Target, a SWIM-type domain-containing protein from Acidianus: MEKSRLLRKAKLAVENKRIVKIEVENSFLSVYIFLTNDIRRHRDHIMTENSCDCKYFIFNKIYLNKCFCYHVLALKYSLESEKNIITIKTDFSTFNQILLEIYNYGKSLKLRKLIYT

Starting design, a 67-residue minibinder: DQEAFRRSLAYLERQAKRIEESGGRGSGERFFVIFLLRQFIRRARARGDRESRELARRAERVLRRLQ

The site had two neighbouring parts. The binder's first helix lay along the target's N26–L29 loop and reached its helical residues F92, F95 and N96. The second helix covered the target's strand residues V31 and I46, with I58, I62, L99 and Y103 around them. All structures and binding outcomes here were predicted by computer, not measured.

Trial 1, A4->M/F32->M, ranked worse than the starting design. A4 had rested against target S27, and F32 against the hydrophobic group of V31, I46 and L99. The variant could not be placed reliably on the target, so neither methionine could be singled out, and both were dropped.

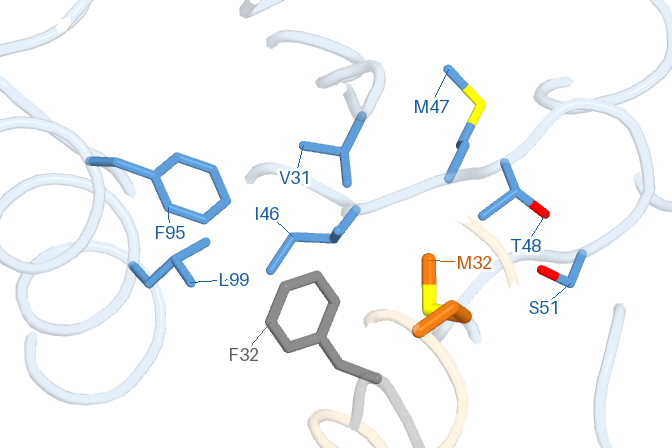
F32->M near target V31, I46 and L99, with the old side chain gray, the new one orange and target residues blue. Dashes in these pictures mark polar contacts in a single prediction; the description keeps to bonds found in a majority of the models.

Trial 2, A4->N/G28->R, ranked far better and became the running best. Where alanine had met only target S27, asparagine spanned N26, S27 and F28, plausibly a good match of a small polar group to an exposed loop. Binder G28 had only grazed target D53; arginine lay against both that acid and the target's R43, despite sharing the latter's charge. Binder Q39 also gained a hydrogen bond to target E49. Either mutation could have driven the gain.

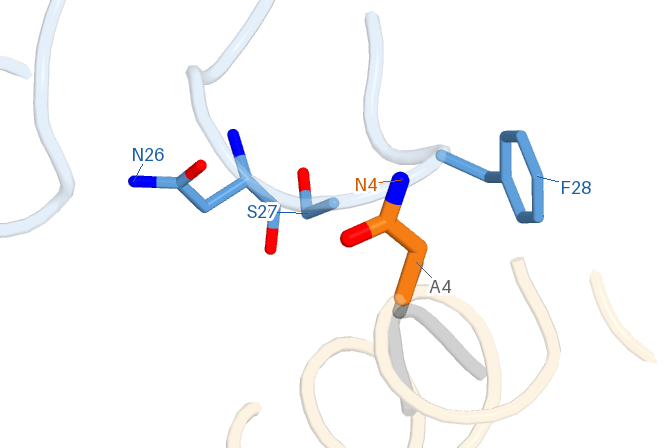
A4->N beside target N26, S27 and F28.

In trial 3, F5->L improved the modelled interface and was kept. Both side chains leaned on target F28, so an aliphatic partner apparently suited that ring at least as well as an aromatic one. Binder R7 regained a hydrogen bond to the backbone of target N26, perhaps because the smaller leucine let the helix settle differently.

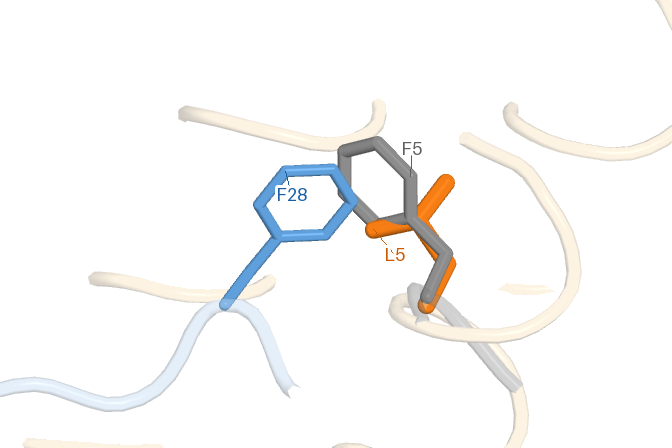
F5->L next to target F28.

Trial 4, E29->D/R42->G, ranked far worse and was discarded. Aspartate, one methylene shorter than glutamate, nearly lost touch with target Y103. R42 had only brushed target N50, but glycine there may have weakened the helix. Binder R7 and Y11 lost their hydrogen bonds to target N26 and N96, and binder L36 left target V31.

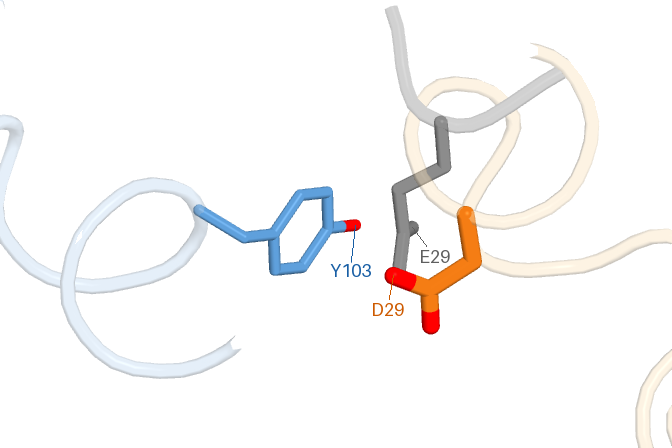
E29->D next to target Y103.

With R28->I in trial 5, the modelled interface deteriorated sharply, and arginine stayed. Isoleucine removed the like-charge pairing with target R43 and met Y103 instead. However, the hydrogen bonds from binder R7 and Y11 disappeared, and binder F31 shifted from target I58 to D53. A rigid, beta-branched side chain probably fitted poorly at this charged edge and displaced the helix.

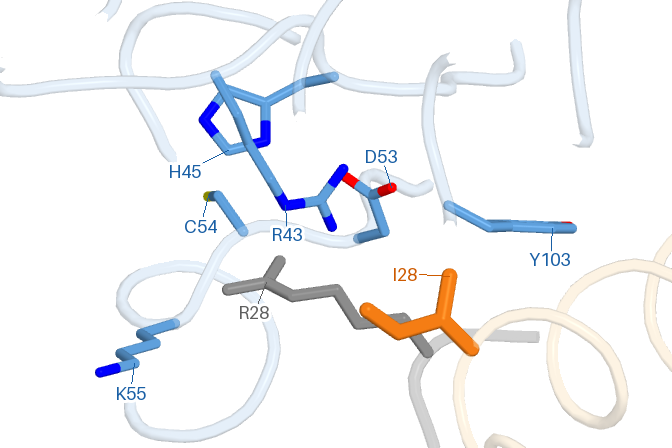
R28->I among target R43, D53, K55 and Y103.

Trial 6, E29->N/R43->N, ranked far worse and was not kept. Binder E29 had contacted target Y103, while binder R43 had hydrogen-bonded to the backbone of target F28. Asparagine may have been too short for either role, but no dependable bound structure emerged to test that.

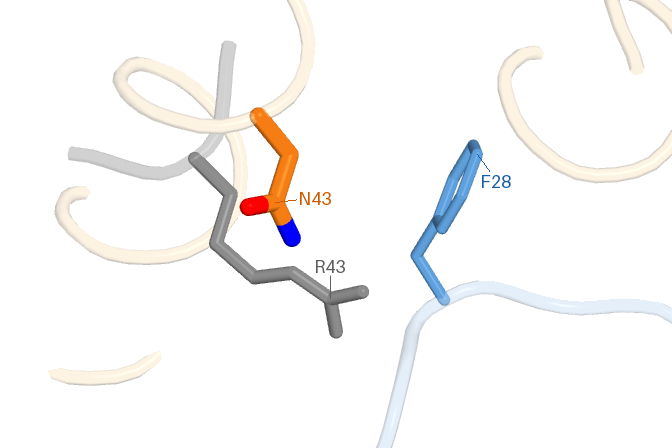
R43->N in the binder, near target F28.

Trial 7, S8->A/R28->K, also ranked far below the running best. S8 had touched target L29 and hydrogen-bonded to the F28 backbone, which alanine's side chain cannot do. Lysine preserved the charge that binder R28 had held near target R43, though not its flat guanidinium group. The binding mode was too uncertain to separate these effects.

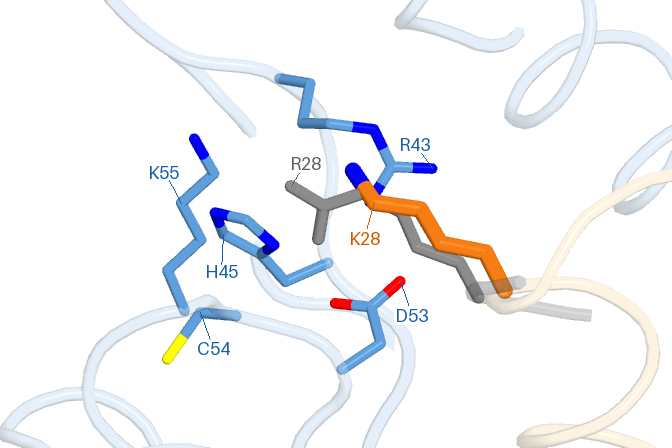
R28->K near target R43, D53 and K55.

S8->V/L36->F, in trial 8, ranked far worse and was set aside. Valine removed the hydroxyl facing the target's F28 backbone, and phenylalanine added bulk where leucine had met target V31. A lost hydrogen bond and crowding were both plausible, though the model found no convincing placement.

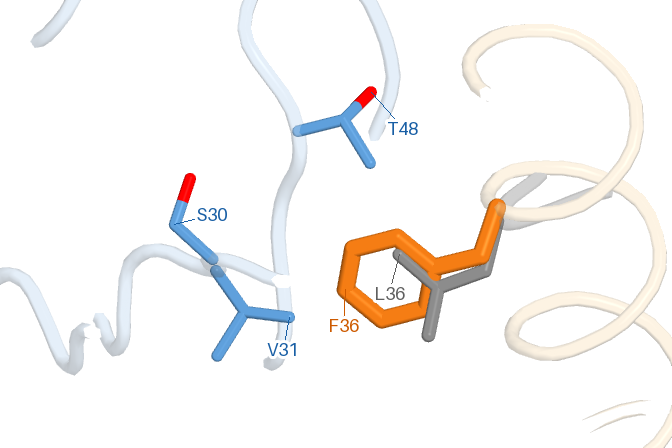
L36->F near target S30, V31 and T48, with the variant laid onto the earlier design's pose.

Trial 9, E29->D/L36->I, ranked far worse, leaving the trial 3 design in place. It shortened the side chain facing target Y103 and moved the branch point of the one facing V31 closer to the backbone. Both replacements are less favorable in helices, which may have mattered; the new contacts could not be established.

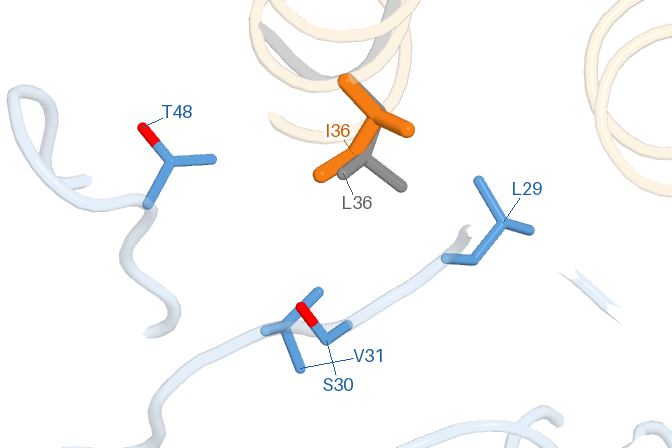
L36->I near target L29, V31 and T48, with the variant laid onto the earlier design's pose.

Trial 10, D1->S/S27->I, ranked better and became the running best. The binder's first residue only skimmed target F28, before and after. Binder S27 had made no consistent contact, whereas isoleucine just reached target I58 and Y63, possibly extending the hydrophobic surface. These light contacts explained little. Binder R7 lost its hydrogen bond to target N26, so that bond was evidently dispensable.

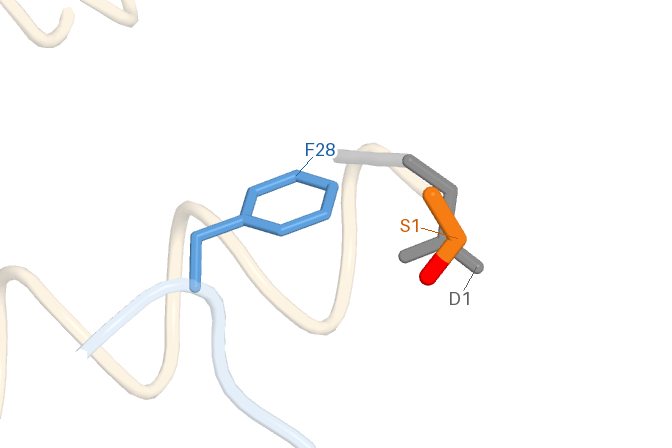
D1->S near target F28.

In trial 11, R7->K/E29->D made the modelled interface much worse and was rejected. Arginine had lain against target N26, while lysine only grazed F92, and binder N4 lost target F28. Aspartate still contacted target Y103 this time, so lost reach to that ring could not account for every setback involving E29->D.

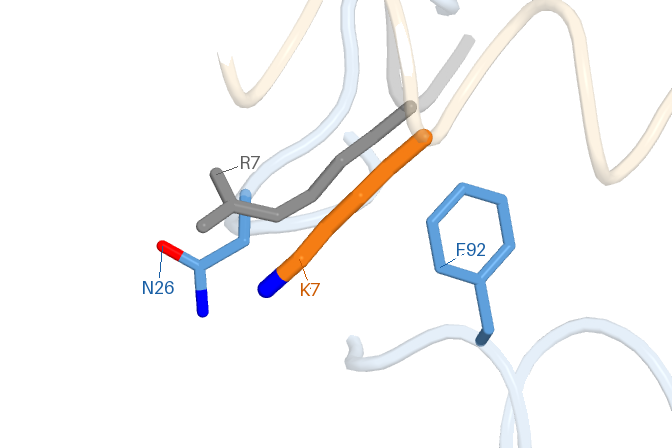
R7->K near target N26 and F92.

Trial 12, S1->L, ranked worse, and serine was retained. Both residues made only glancing contact with target F28. The contacts did not explain the decline, but a larger hydrophobic group at this terminus brought no extra packing.

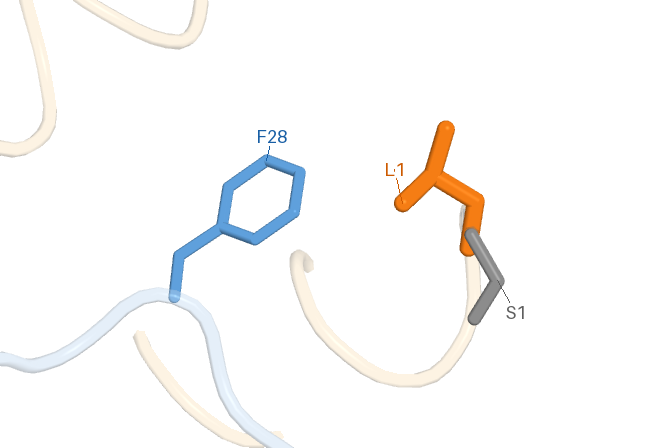
S1->L near target F28.

Trial 13, L36->F/R42->K, ranked far worse and was dropped. Phenylalanine kept leucine's contact with target V31 and added T48, while neither residue at binder position 42 engaged the target steadily. On the first helix, N4 lost target F28 and L12 lost target L29. The ring may have acted as a wedge, gaining contact locally while shifting the binder elsewhere.

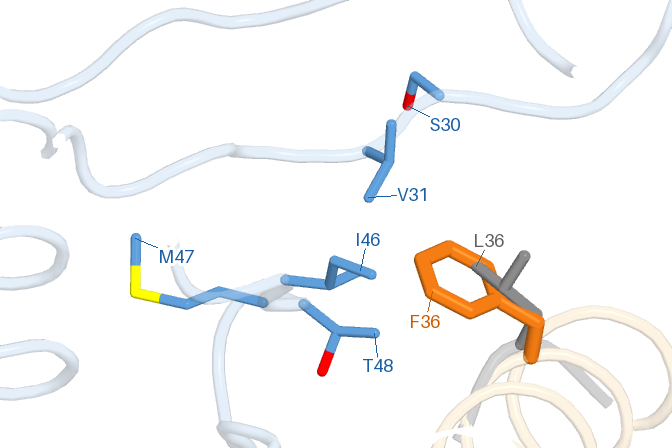
L36->F against target V31 and T48.

R47->I, in trial 14, left the ranking essentially unchanged and was not adopted. Both side chains were at the fringe of target F28, consistent with a position whose chemistry mattered little.

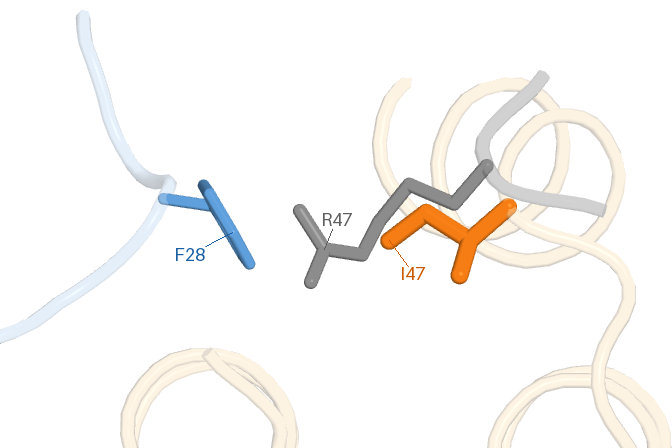
R47->I near target F28.

Trial 15, E29->R/F32->L, improved the modelled interface and was carried forward. Arginine kept glutamate's contact with target Y103, and a positive group can interact favorably with an aromatic ring. Leucine retained only I46 of the target residues that phenylalanine had touched, giving up V31, F95 and L99. Binder R43 regained packing with target F28, while binder F31 lost I58. Broad coverage from position 32 was thus not essential, although the gain could have come from either mutation.

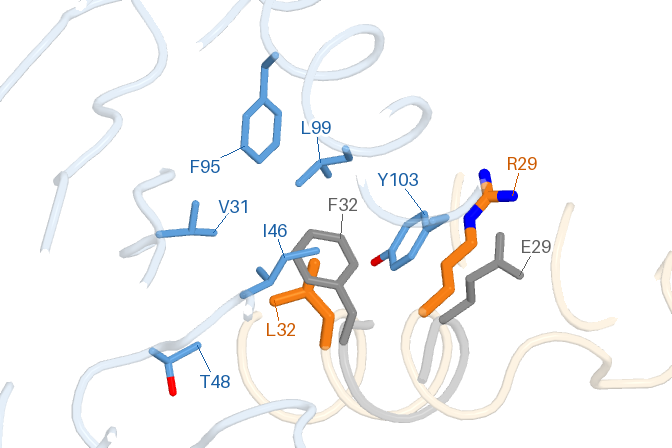
F32->L and E29->R among target V31, I46, L99 and Y103.

Trial 16, L32->Y/R43->I, ranked far worse and was discarded. Tyrosine put a larger, hydroxyl-bearing ring where leucine had met target I46. Isoleucine removed the long binder arginine that had lain along target F28. Without a trustworthy bound structure, either change remained a possible cause.

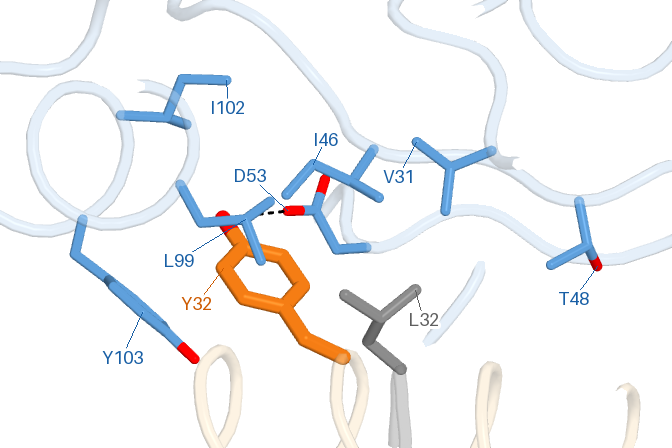
L32->Y near target V31, I46, L99 and Y103.

Trial 17, Y11->F/R29->H, ranked better and became the running best. Phenylalanine gave up tyrosine's hydrogen bond to target N96 but kept its packing against L29, F92, F95 and N96, and added L99. Binder Q15 and R18 now hydrogen-bonded to N96, suggesting that a nonpolar ring suited this pocket when neighbours satisfied its polar rim. Histidine stayed against target Y103, which binder R28 also reached while losing a hydrogen bond to the D53 backbone. Neither mutation was tested alone.

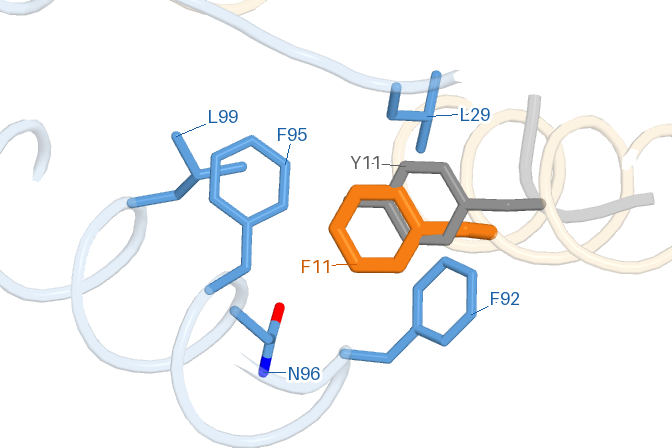
Y11->F among target L29, F92, F95, N96 and L99.

The modelled interface deteriorated greatly with F31->K/Q39->Y in trial 18, and neither was kept. Binder F31 had again been resting on target I58, whereas lysine found no stable partner. Tyrosine preserved glutamine's contact with target T48 and added a hydrogen bond to the S30 backbone. Meanwhile, binder N4, L12 and R28 lost target F28, L29 and D53, respectively. The new bond apparently could not offset the missing hydrophobic contact or a shift in the binder's position.

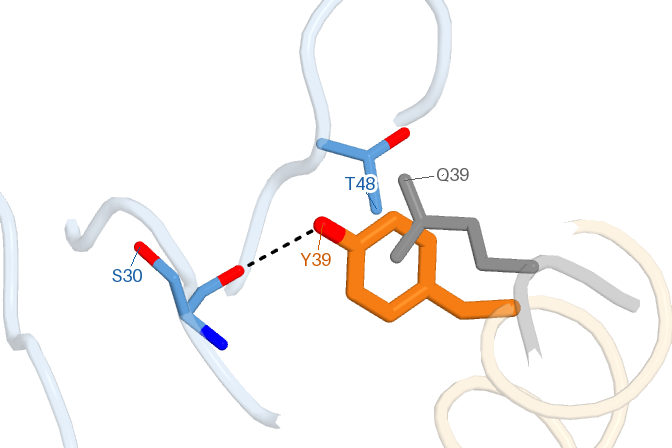
Q39->Y beside target S30 and T48.

Trial 19, I27->R/R28->A, ranked about level with the running best and was not adopted. Arginine at binder position 27 lost isoleucine's contact with target I58. Alanine at 28 still touched target D53 and Y103, giving up R43 but ending the like-charge proximity to R43 and K55. The effects may have cancelled. In this setting arginine at 28 was not required, which supported shape over charge as the explanation for R28->I.

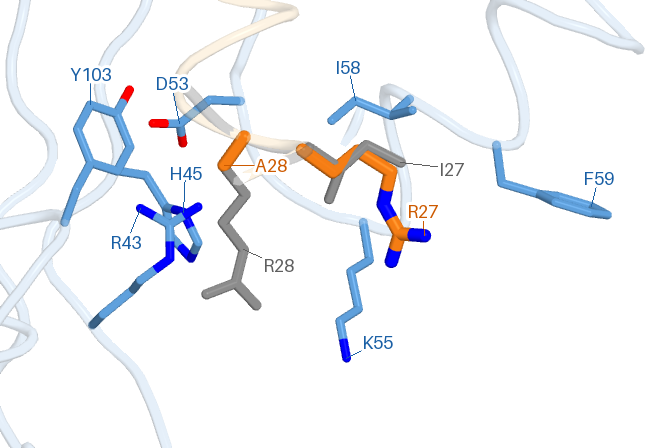
R28->A and I27->R near target R43, D53, K55, I58 and Y103.

The overall best came from trial 17. It ranked far better than the start, with a confidently predicted interface, and carried D1->S/A4->N/F5->L/Y11->F/S27->I/G28->R/E29->H/F32->L.

Final design: SQENLRRSLAFLERQAKRIEESGGRGIRHRFLVIFLLRQFIRRARARGDRESRELARRAERVLRRLQ

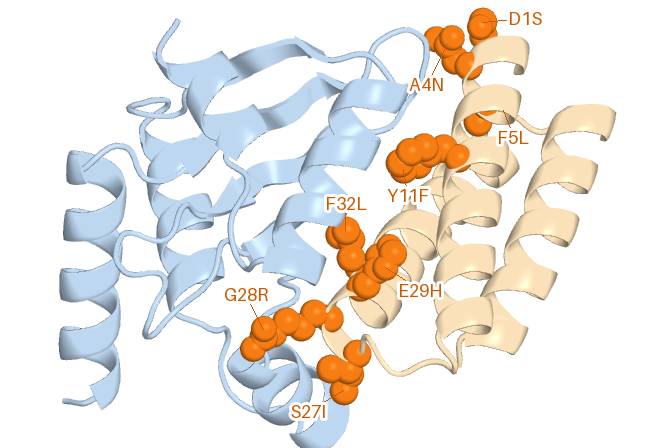
The final complex, with the target pale blue, the binder pale orange and side chains that differ from the start as orange spheres.

The predictions favored a binder that held the target's N26–L29 loop closely: a small polar N4, an aliphatic L5, and S8 and R43 hydrogen-bonding to the backbone of target F28. They favored a hydrophobic ring at binder position 11 against target L29, F92, F95 and L99, with polar Q15 and R18 serving N96. On the second helix, the preferred design set leucines at 32 and 36 against target I46 and V31, and phenylalanines at 31 and 35 against target I58 and F57/I62, although F35 was never varied. Binder position 29 did well with arginine or histidine facing target Y103, and position 28 accommodated arginine or alanine.

The clearest things to avoid, by these predictions, were isoleucine at binder position 28 and leucine at position 1, each tested alone. Variants also fared poorly when they replaced binder S8, L36 or R43, put aspartate or asparagine at 29, or put lysine at 31, but those warnings rested on paired mutations. An added local contact often failed to help when the first helix lost contact with the target's loop.